User: What chemical problem does this site on the BFN domain-containing protein from Desulfovibrionaceae pose for a 65-residue minibinder?

Target: MVEMKVYGLALDEDTQVPVLVLKDLAGNTVLPIWIGAMEAMAISLALNGVSLPRPMTHDLLLSTLQALDARVVGVDVVSLQDGTYYAEIQVRQGDALRRVDCRPSDGIALALRAEAPISVHEDVLAQAATDSLQETGTGGTPVLTTEDADKWSDMLEKLNVEETKYKM

Starting binder: HSEEVERRIRRLERMIRFDEAFIRAQRNDLERHGGGGEDPEDVRAYIEFLERKKEEAEEELRRLQ

In silico complex, binder last:
Amino acid sequence: MVEMKVYGLALDEDTQVPVLVLKDLAGNTVLPIWIGAMEAMAISLALNGVSLPRPMTHDLLLSTLQALDARVVGVDVVSLQDGTYYAEIQVRQGDALRRVDCRPSDGIALALRAEAPISVHEDVLAQAATDSLQETGTGGTPVLTTEDADKWSDMLEKLNVEETKYKM
Amino acid sequence: HSEEVERRIRRLERMIRFDEAFIRAQRNDLERHGGGGEDPEDVRAYIEFLERKKEEAEEELRRLQ
């Protein structure tokens, strides 16, 4: 498992599809994940520290876990199968550690709210890199308008990715 | 100094483009589908946040130019 951070969100200019960008702590590995608009909103709100008047789904999920004396320990992206990413939420309740299947977008939205670490299995990173090298660009560079756009431009230039390659 | 300012300008321009596109996408979704399954008031609050973020970037961009 490789610990990663949410580097930010990008927008594929040609398709208008949001891209969640993960980067390892050393800065050597980048994993772009295409996500939906509602999932991007949930992540964007957490990244920017925005609280809405009413709890949204991921806020409610965290509060529900807390009401049961459970804590989010981490979120792991564990496999990539036929273009679909699989993730697990690690939940601790007392002495019990449980794993809950989720989409990476939901798990990451929760991890950001819980301030829990995000990790990606090395096999997932290796397979994603191999798939990226086999693809040609789909046209246009994604729009990079969030937190650290200069680093994103460099990162996207190094990746030969396609908006339909990965599913969350 | 000029290279640092130019990098900041490009960063601000990209931030503004992202916010504009995201605002447009969220407004279209709200008008056609009531917010894509989310509470319309939450989507409106997110749009207002994005508008403020864009305005702040535009103000900084004006100061650098």
């Amino acid at each position: 498992m490789v610990e990663m951070k949410v580097y930010g969100l990008a927008l594929d200019e040609d398709t208008q599809v949001p891209v969640l960008v993960l980067k390892d702590l050393a800065g050597n590995t980048v994993l772009p994940i295409w996500i939906g608009a509602m999932e991007a909103m949930a992540i964007s709100l957490a990244l920017n520290g925005v609280s809405l008047p009413r709890p949204m789904t991921h806020d409610l999920l965290l509060s529900t876990l807390q009401a049961l004396d459970a804590r989010v320990v981490g979120v792991d992206v564990v496999s990539l199968q036929d273009g679909t990413y699989y993730a697990e939420i690690q939940v601790r309740q007392g002495d019990a550690l449980r794993r809950v299947d989720c989409r990476p977008s939901d798990g990451i939205a929760l991890a950001l709210r819980a301030e829990a670490p995000i990790s990606v299995h090395e096999d997932v990173l290796a397979q994603a890199a191999t798939d990226s090298l086999q693809e040609t660009g789909t046209g246009g560079t994604p729009v990079l308008t969030t937190e650290d756009a200069d680093k994103w431009s460099d990162m996207l230039e190094k990746l030969n990715v396609e908006e339909t390659k990965y599913k969350m | 100094h000029s290279e640092e300012v130019e990098r900041r300008i490009r960063r601000l321009e990209r931030m503004i483009r992202f916010d504009e596109a995201f605002i447009r996408a969220q407004r279209n979704d709200l008008e056609r589908h009531g917010g894509g399954g989310e509470d319309p008031e939450d989507v409106r609050a997110y749009i207002e946040f994005l508008e403020r973020k864009k305005e702040e970037a535009e103000e900084e961009l004006r100061r650098l130019q």

Advisor: The site spreads across strands, loops and a helical stretch, mixing greasy leucines and methionines with polar groups. A binder has to cover the nonpolar surface without stranding groups that need water or a hydrogen-bond partner. At the start, F18 and F22 on binder helix 1 lie near target L11, while Y46 and F49 on helix 2 meet the target's helical stretch and the loop beyond. All structures and outcomes here are computational estimates, and none has been measured.

User: If the binder carries F18Y and E38K, does binding get stronger?

Advisor: No, it is predicted to weaken, so the starting design remains the current lead. Binder F18 covers target L9, A10 and L11, and binder E38 touches target M38 and M41. The mutant has no reliable modelled placement, so its contacts cannot assign blame.

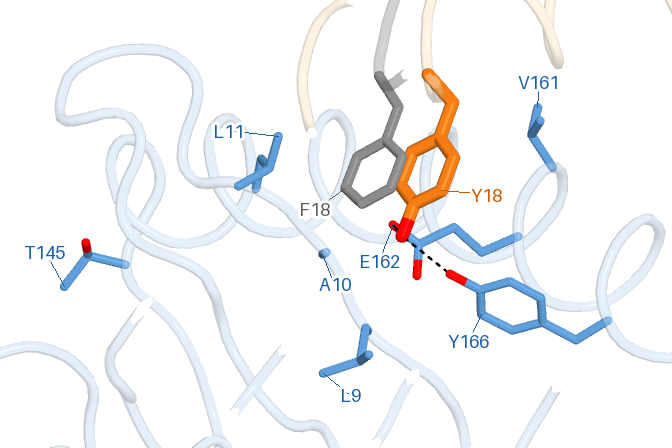
F18Y near target L9, A10 and L11, with the old side chain gray, the new one orange and target residues blue. These views use one predicted model apiece and draw its polar contacts as dashes; the text counts only contacts that most of the models share.

User: Give me a call on A25L: keep, cut, or indifferent?

Advisor: Keep; predicted binding improves, making this the current lead. The alanine on helix 1 has no lasting contact, whereas leucine reaches target P18 and A37, probably filling a nonpolar gap. Binder D29 also comes against target A37.

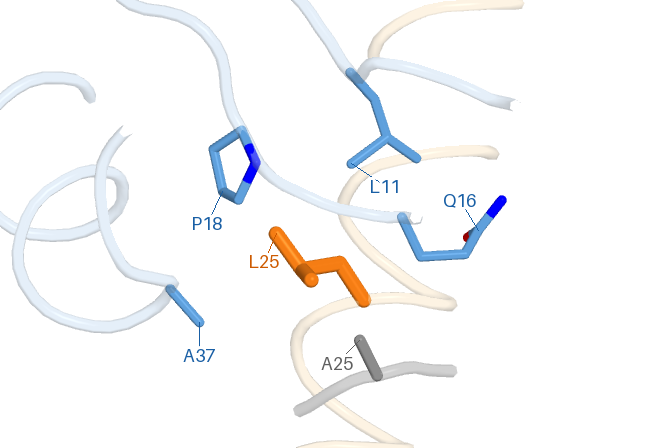
A25L with target L11, Q16, P18 and A37.

User: Evaluate the effect of A21E, Q26R and Y46F on affinity.

Advisor: Predicted affinity drops sharply, and the mutant is discarded. In the current lead, A21 grazes target L11, Q26 hydrogen-bonds to the target A37 backbone, and Y46 to target S44. New charges beside nonpolar surface may be costly, but with no dependable modelled complex the cause stays open.

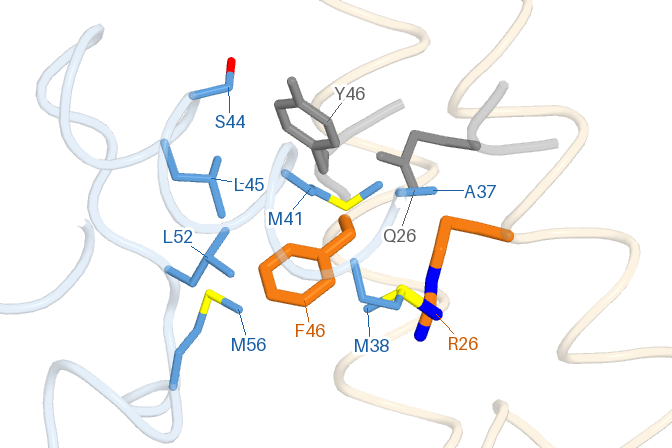
Y46F and Q26R with target A37, M38, M41, S44 and L45.

User: Rate Q26Y with A45I: helps, hurts, or neutral?

Advisor: It helps in the prediction and becomes the current lead. Y26 keeps the hydrogen bond to the target A37 backbone, adds one to that of M41, and lies against A37, M38 and M41. On helix 2, I45 turns a faint touch on target L52 into packing with L52 and P53. The binder shifts and sheds some other contacts, and either larger side chain could explain the gain.

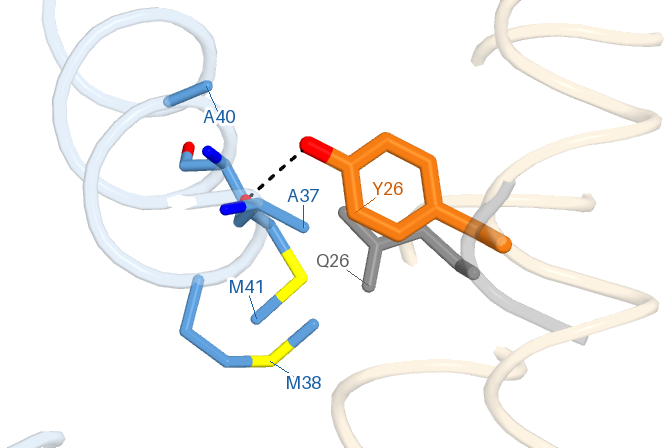
Q26Y with target A37, M38, A40 and M41.

User: Would A21G with F22M strengthen binding?

Advisor: Yes, the model expects so, and both carry forward. Position 21 still only brushes target L11. Methionine gives up the phenylalanine's packing against target L9, A10, L11 and P18, merely skimming L11 and A40. Smaller residues may let helix 1 settle differently, since the binder moves and its F18 gains target A10, but the contacts alone hardly explain the improvement.

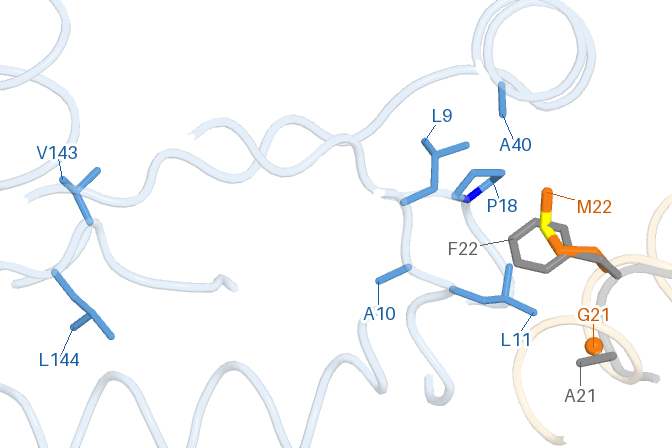
F22M and A21G with target L9, A10, L11, P18 and A40.

User: Keep, cut, or indifferent on M15L?

Advisor: Indifferent; predicted binding is flat, and the current lead stands. Neither side chain at this helix 1 position holds a contact, and binder F18 loses target E162 at no evident cost.

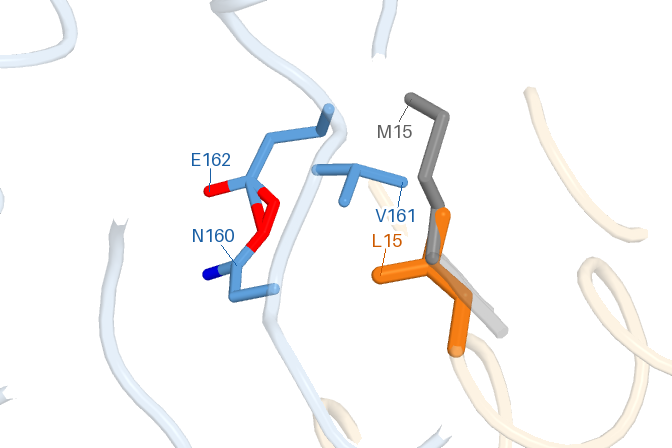
M15L with target N160, V161 and E162.

User: What do R14I and R24H do to affinity?

Advisor: Computed affinity decreases, so neither stays. The helix 1 arginines lightly touch the target, R14 at N160 and V161 and R24 at Q16. Their replacements lose those touches, while binder R10 gains a salt bridge to target E157. Removing positive charge near an acidic target might matter, but such faint contacts explain little.

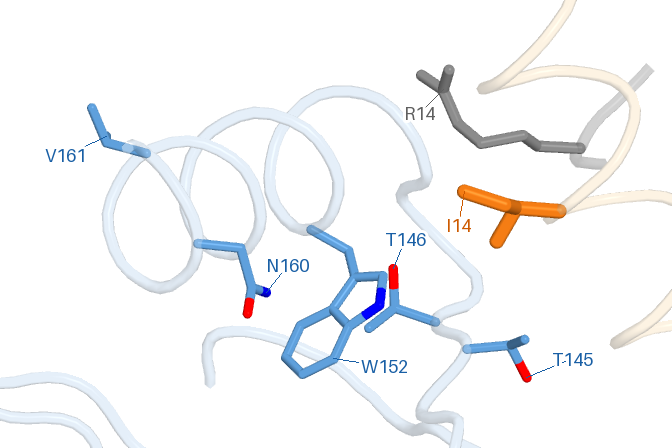
R14I with target T145, W152, N160 and V161.

User: How do M15L, D19H and P40A rate together?

Advisor: They are predicted to help, giving a new current lead. Binder D19 sits close to the like-charged target E162; histidine just grazes it, and L15 now rests against it. Position 40 on helix 2 makes no steady contact either way. Target M38 trades binder Y26 and E38 for D39, and binder K53 loses its salt bridge to target E162. Since M15L alone is flat, relieved repulsion is a plausible cause, though removing the proline may contribute.

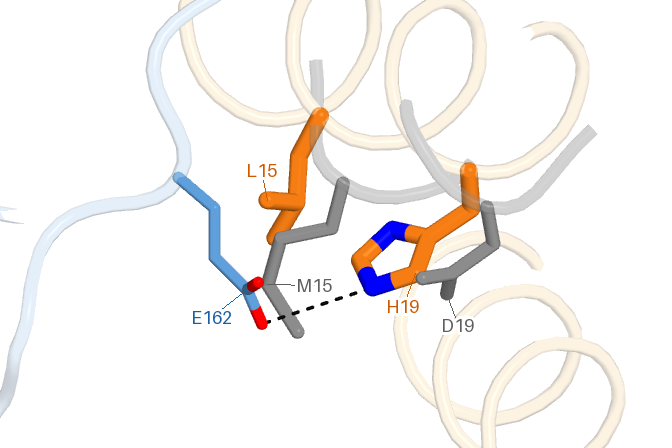
M15L and D19H with target E162.

User: If the binder carries Y26D and F49M, does it hold more tightly?

Advisor: No, modelled binding weakens, and both are dropped. Aspartate loses the tyrosine's backbone hydrogen bonds and packing at target A37 and M41, scarcely reaching A37. Methionine retains the phenylalanine's contacts with target N48 and V50. The binder shifts and its L25 leaves target A37. Position 26 is the likelier culprit, though it is not isolated.

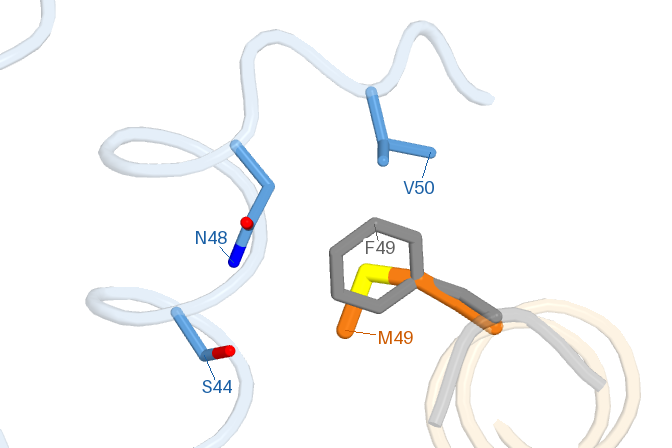
F49M with target S44, N48 and V50.

User: What is your call on D29W with D39Q?

Advisor: Keep; computed binding improves, and this becomes the current lead. D29 on helix 1 has no stable partner, but tryptophan reaches target M38, which position 39 on helix 2 touches before and after. Surrounding a methionine with an aromatic ring and fewer charges seems favorable, though the credit cannot be divided. Binder F18 gains target L11, while contacts with target N160 and E162 fall away.

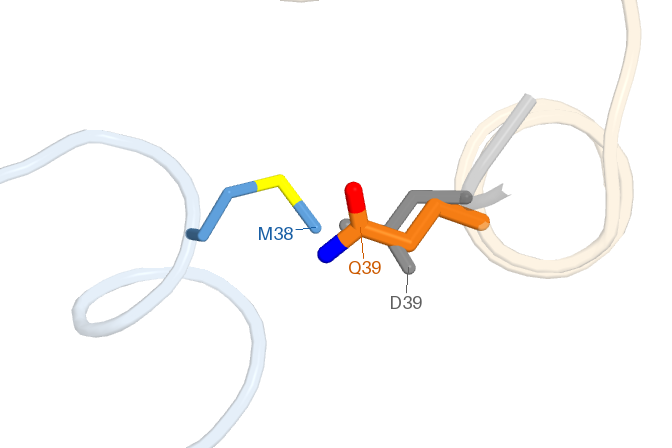
D39Q with target M38.

User: Evaluate Y46F by itself.

Advisor: It has no discernible effect on predicted affinity, so tyrosine stays. The binder shifts and loses the hydrogen bond to target S44, but the ring still covers target M41, S44 and L45. Packing apparently matters more than the hydroxyl.

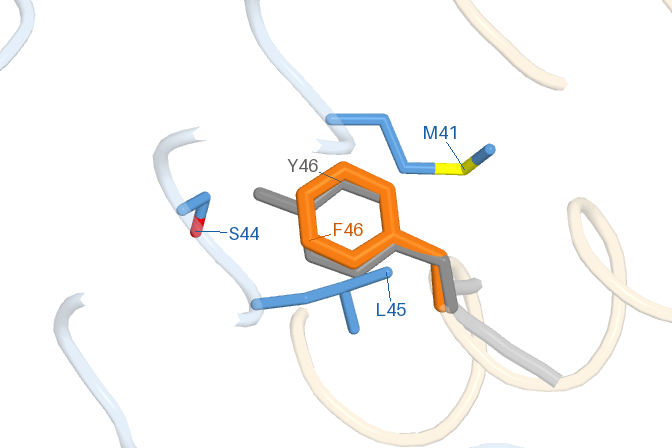
Y46F with target M41, S44 and L45.

User: Does F18Y with D42E help or hurt?

Advisor: It is neutral in the model and is not adopted. The binder shifts, with Y18 keeping target L9, A10 and L11 and adding N160. Glutamate touches target L52 as aspartate does. Tyrosine thus seems tolerable here, casting suspicion on E38K in the earlier pairing, though the background differs.

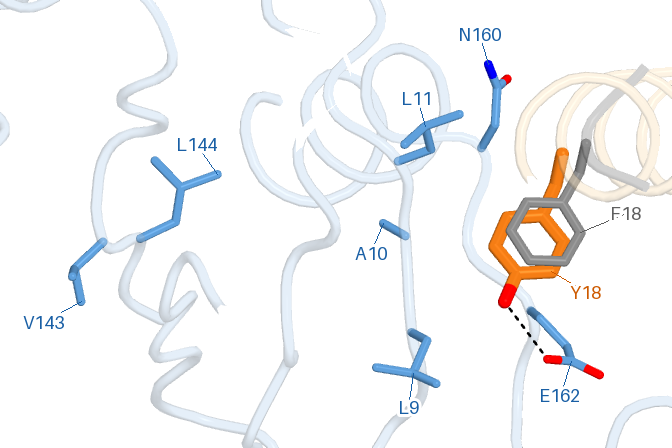
F18Y with target L9, A10, L11 and N160.

User: Would R14Y and L15E make binding stronger?

Advisor: No, it is expected to stay about the same, leaving the current lead unchanged. The binder moves, but neither position has a persistent contact before or after.

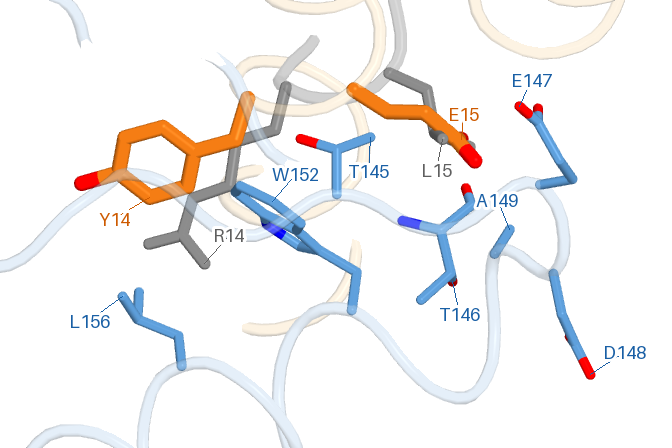
R14Y and L15E with target T145, E147, D148 and W152.

User: Keep or cut Q39R?

Advisor: Indifferent; modelled binding is flat, so glutamine stays. Arginine also lies against target M38, suggesting that this contact tolerates different end groups. The binder shifts and its R11 forms a salt bridge with target E163, without evident benefit.

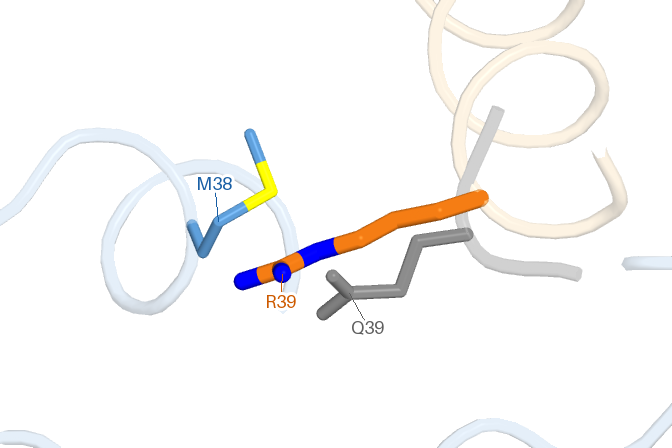
Q39R with target M38.

User: How does affinity respond to G21K, D42W and Y46H?

Advisor: Predicted affinity falls, and the set is rejected. Lysine swaps glycine's light touches on target L11 and Q16 for a salt bridge to E13. Tryptophan extends the target L52 contact to M41 and M56, and histidine preserves the tyrosine's contacts. Yet the binder shifts and its F18 loses target L11, so the added bulk may disturb the fit.

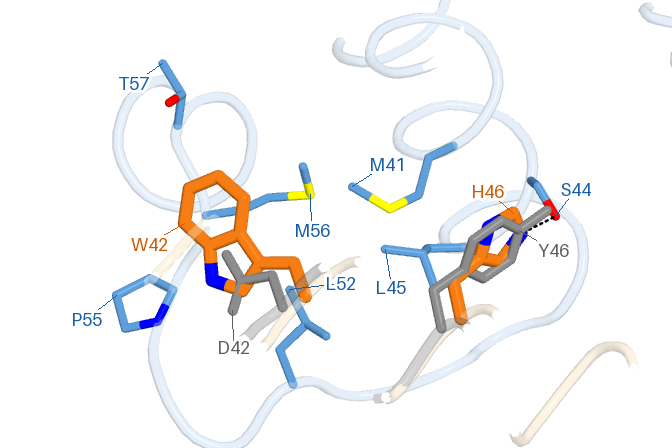
Y46H and D42W with target M41, S44, L45, L52 and M56.

User: Rate L25E with F49M.

Advisor: The pair hurts predicted binding and is set aside. Glutamate abandons target P18 and A37 for Q16 as the binder moves, while methionine again keeps target N48 and V50. A charge probably suits the leucine's nonpolar niche poorly, but F49M could share the blame.

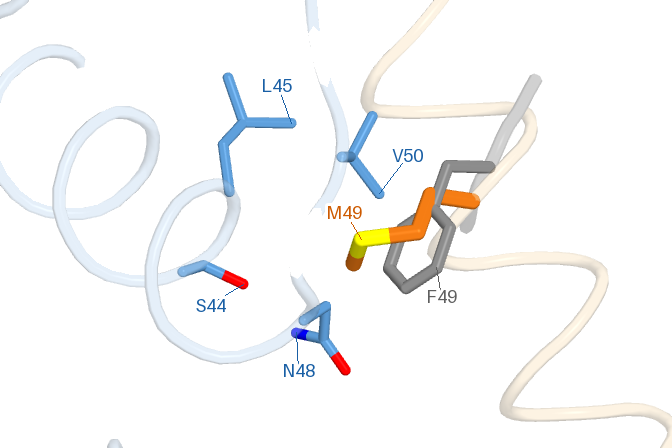
F49M with target S44, L45, N48 and V50.

User: Does binding strengthen with R11E and E55R?

Advisor: No, the prediction is about level, and the current lead stands. Neither original residue has a steady contact. Binder E11 approaches the like-charged target E163, apparently harmlessly, and R55 on helix 2 finds no partner.

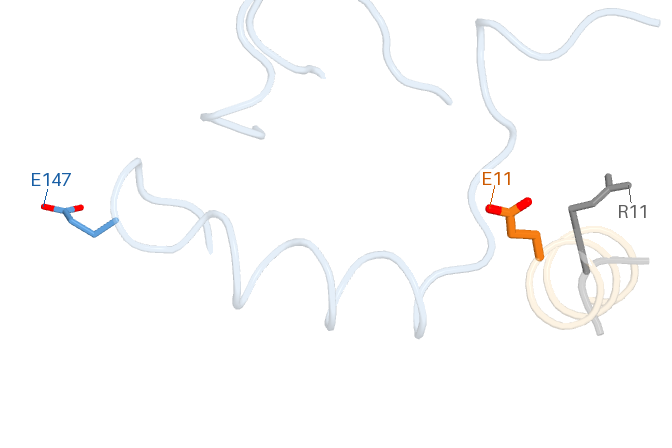
R11E with target E147.

User: Give me a call on R17Y, F18L and Y26V.

Advisor: Cut; predicted binding worsens. Y17 trades a salt bridge with target E13 for packing on L11 and E13 and a hydrogen bond to Q16. Leucine at 18 loses target L9, and valine at 26 loses the backbone hydrogen bonds, only brushing target A37. The binder also shifts, and any of these losses could be responsible.

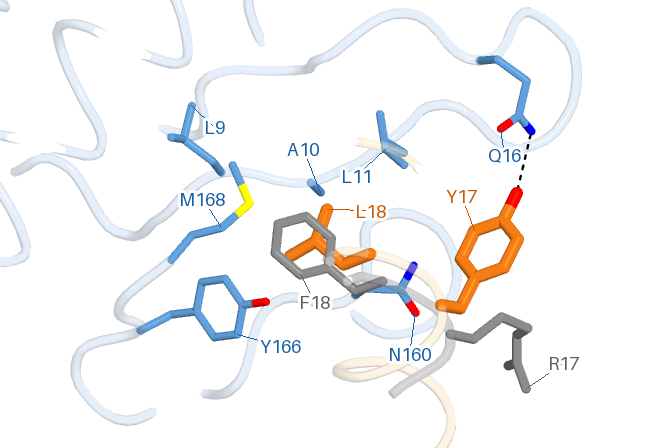
F18L and R17Y with target L9, A10, L11 and Q16.

User: Evaluate G21I, M22W and Y26W.

Advisor: Computed affinity decreases greatly, so none is kept. I21 and W22 turn light touches into packing on target L11, with W22 also reaching P18 and A40. W26 covers target A37, M38 and M41 but lacks the tyrosine's hydrogen bonds. The binder shifts, its L25 losing target P18 and A37 and its V43 losing target M38, which suggests overcrowding.

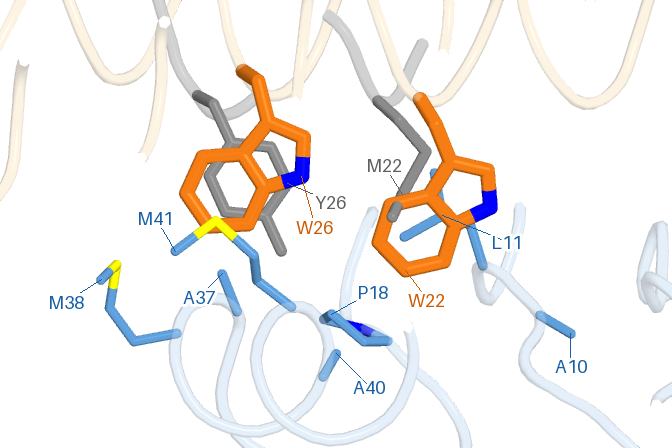
Y26W and M22W with target L11, P18, A37, M38, A40 and M41.

User: Which design comes out best, and what does this target want?

Advisor: The best is the lead reached with D29W and D39Q, which also carries M15L, D19H, A21G, F22M, A25L, Q26Y, P40A and A45I. It is predicted to bind far better than the start, with a confidently modelled interface.

Final binder: HSEEVERRIRRLERLIRFHEGMIRLYRNWLERHGGGGEQAEDVRIYIEFLERKKEEAEEELRRLQ

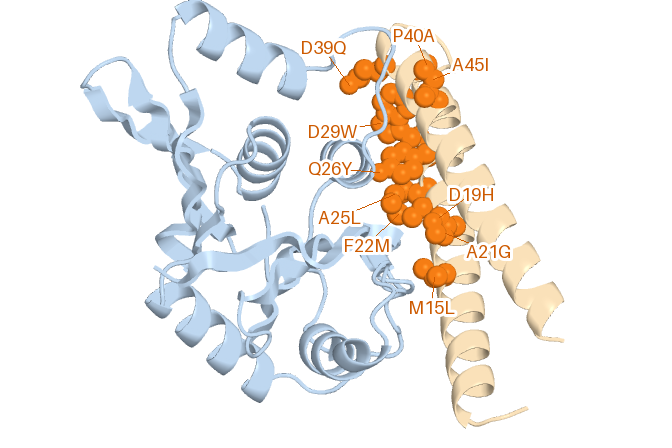
The whole final complex, with the target pale blue, the binder pale orange and side chains that differ from the start as orange spheres.

On binder helix 1, the predictions favor an aromatic ring at 18 over target L9, A10 and L11, leucine at 25 against target P18 and A37, and tyrosine at 26 to reach the target backbone at A37 and M41. Binder R17 pairs with target E13, and binder W29, Q39 and V43 surround target M38. On helix 2, they favor isoleucine at 45 against target L52 and P53, with D42 alongside, and rings at 46 and 49 along the target surface from M41 to V50, the hydroxyl at 46 being optional.

They disfavor bulk at binder positions 21 and 22, charge at 25, replacing Y26, and possibly an acid at 19, though all these inferences rest on combined substitutions. Extra peripheral salt bridges bring no clear predicted gain, and added contacts appear to pay only when the existing nonpolar packing around them still fits.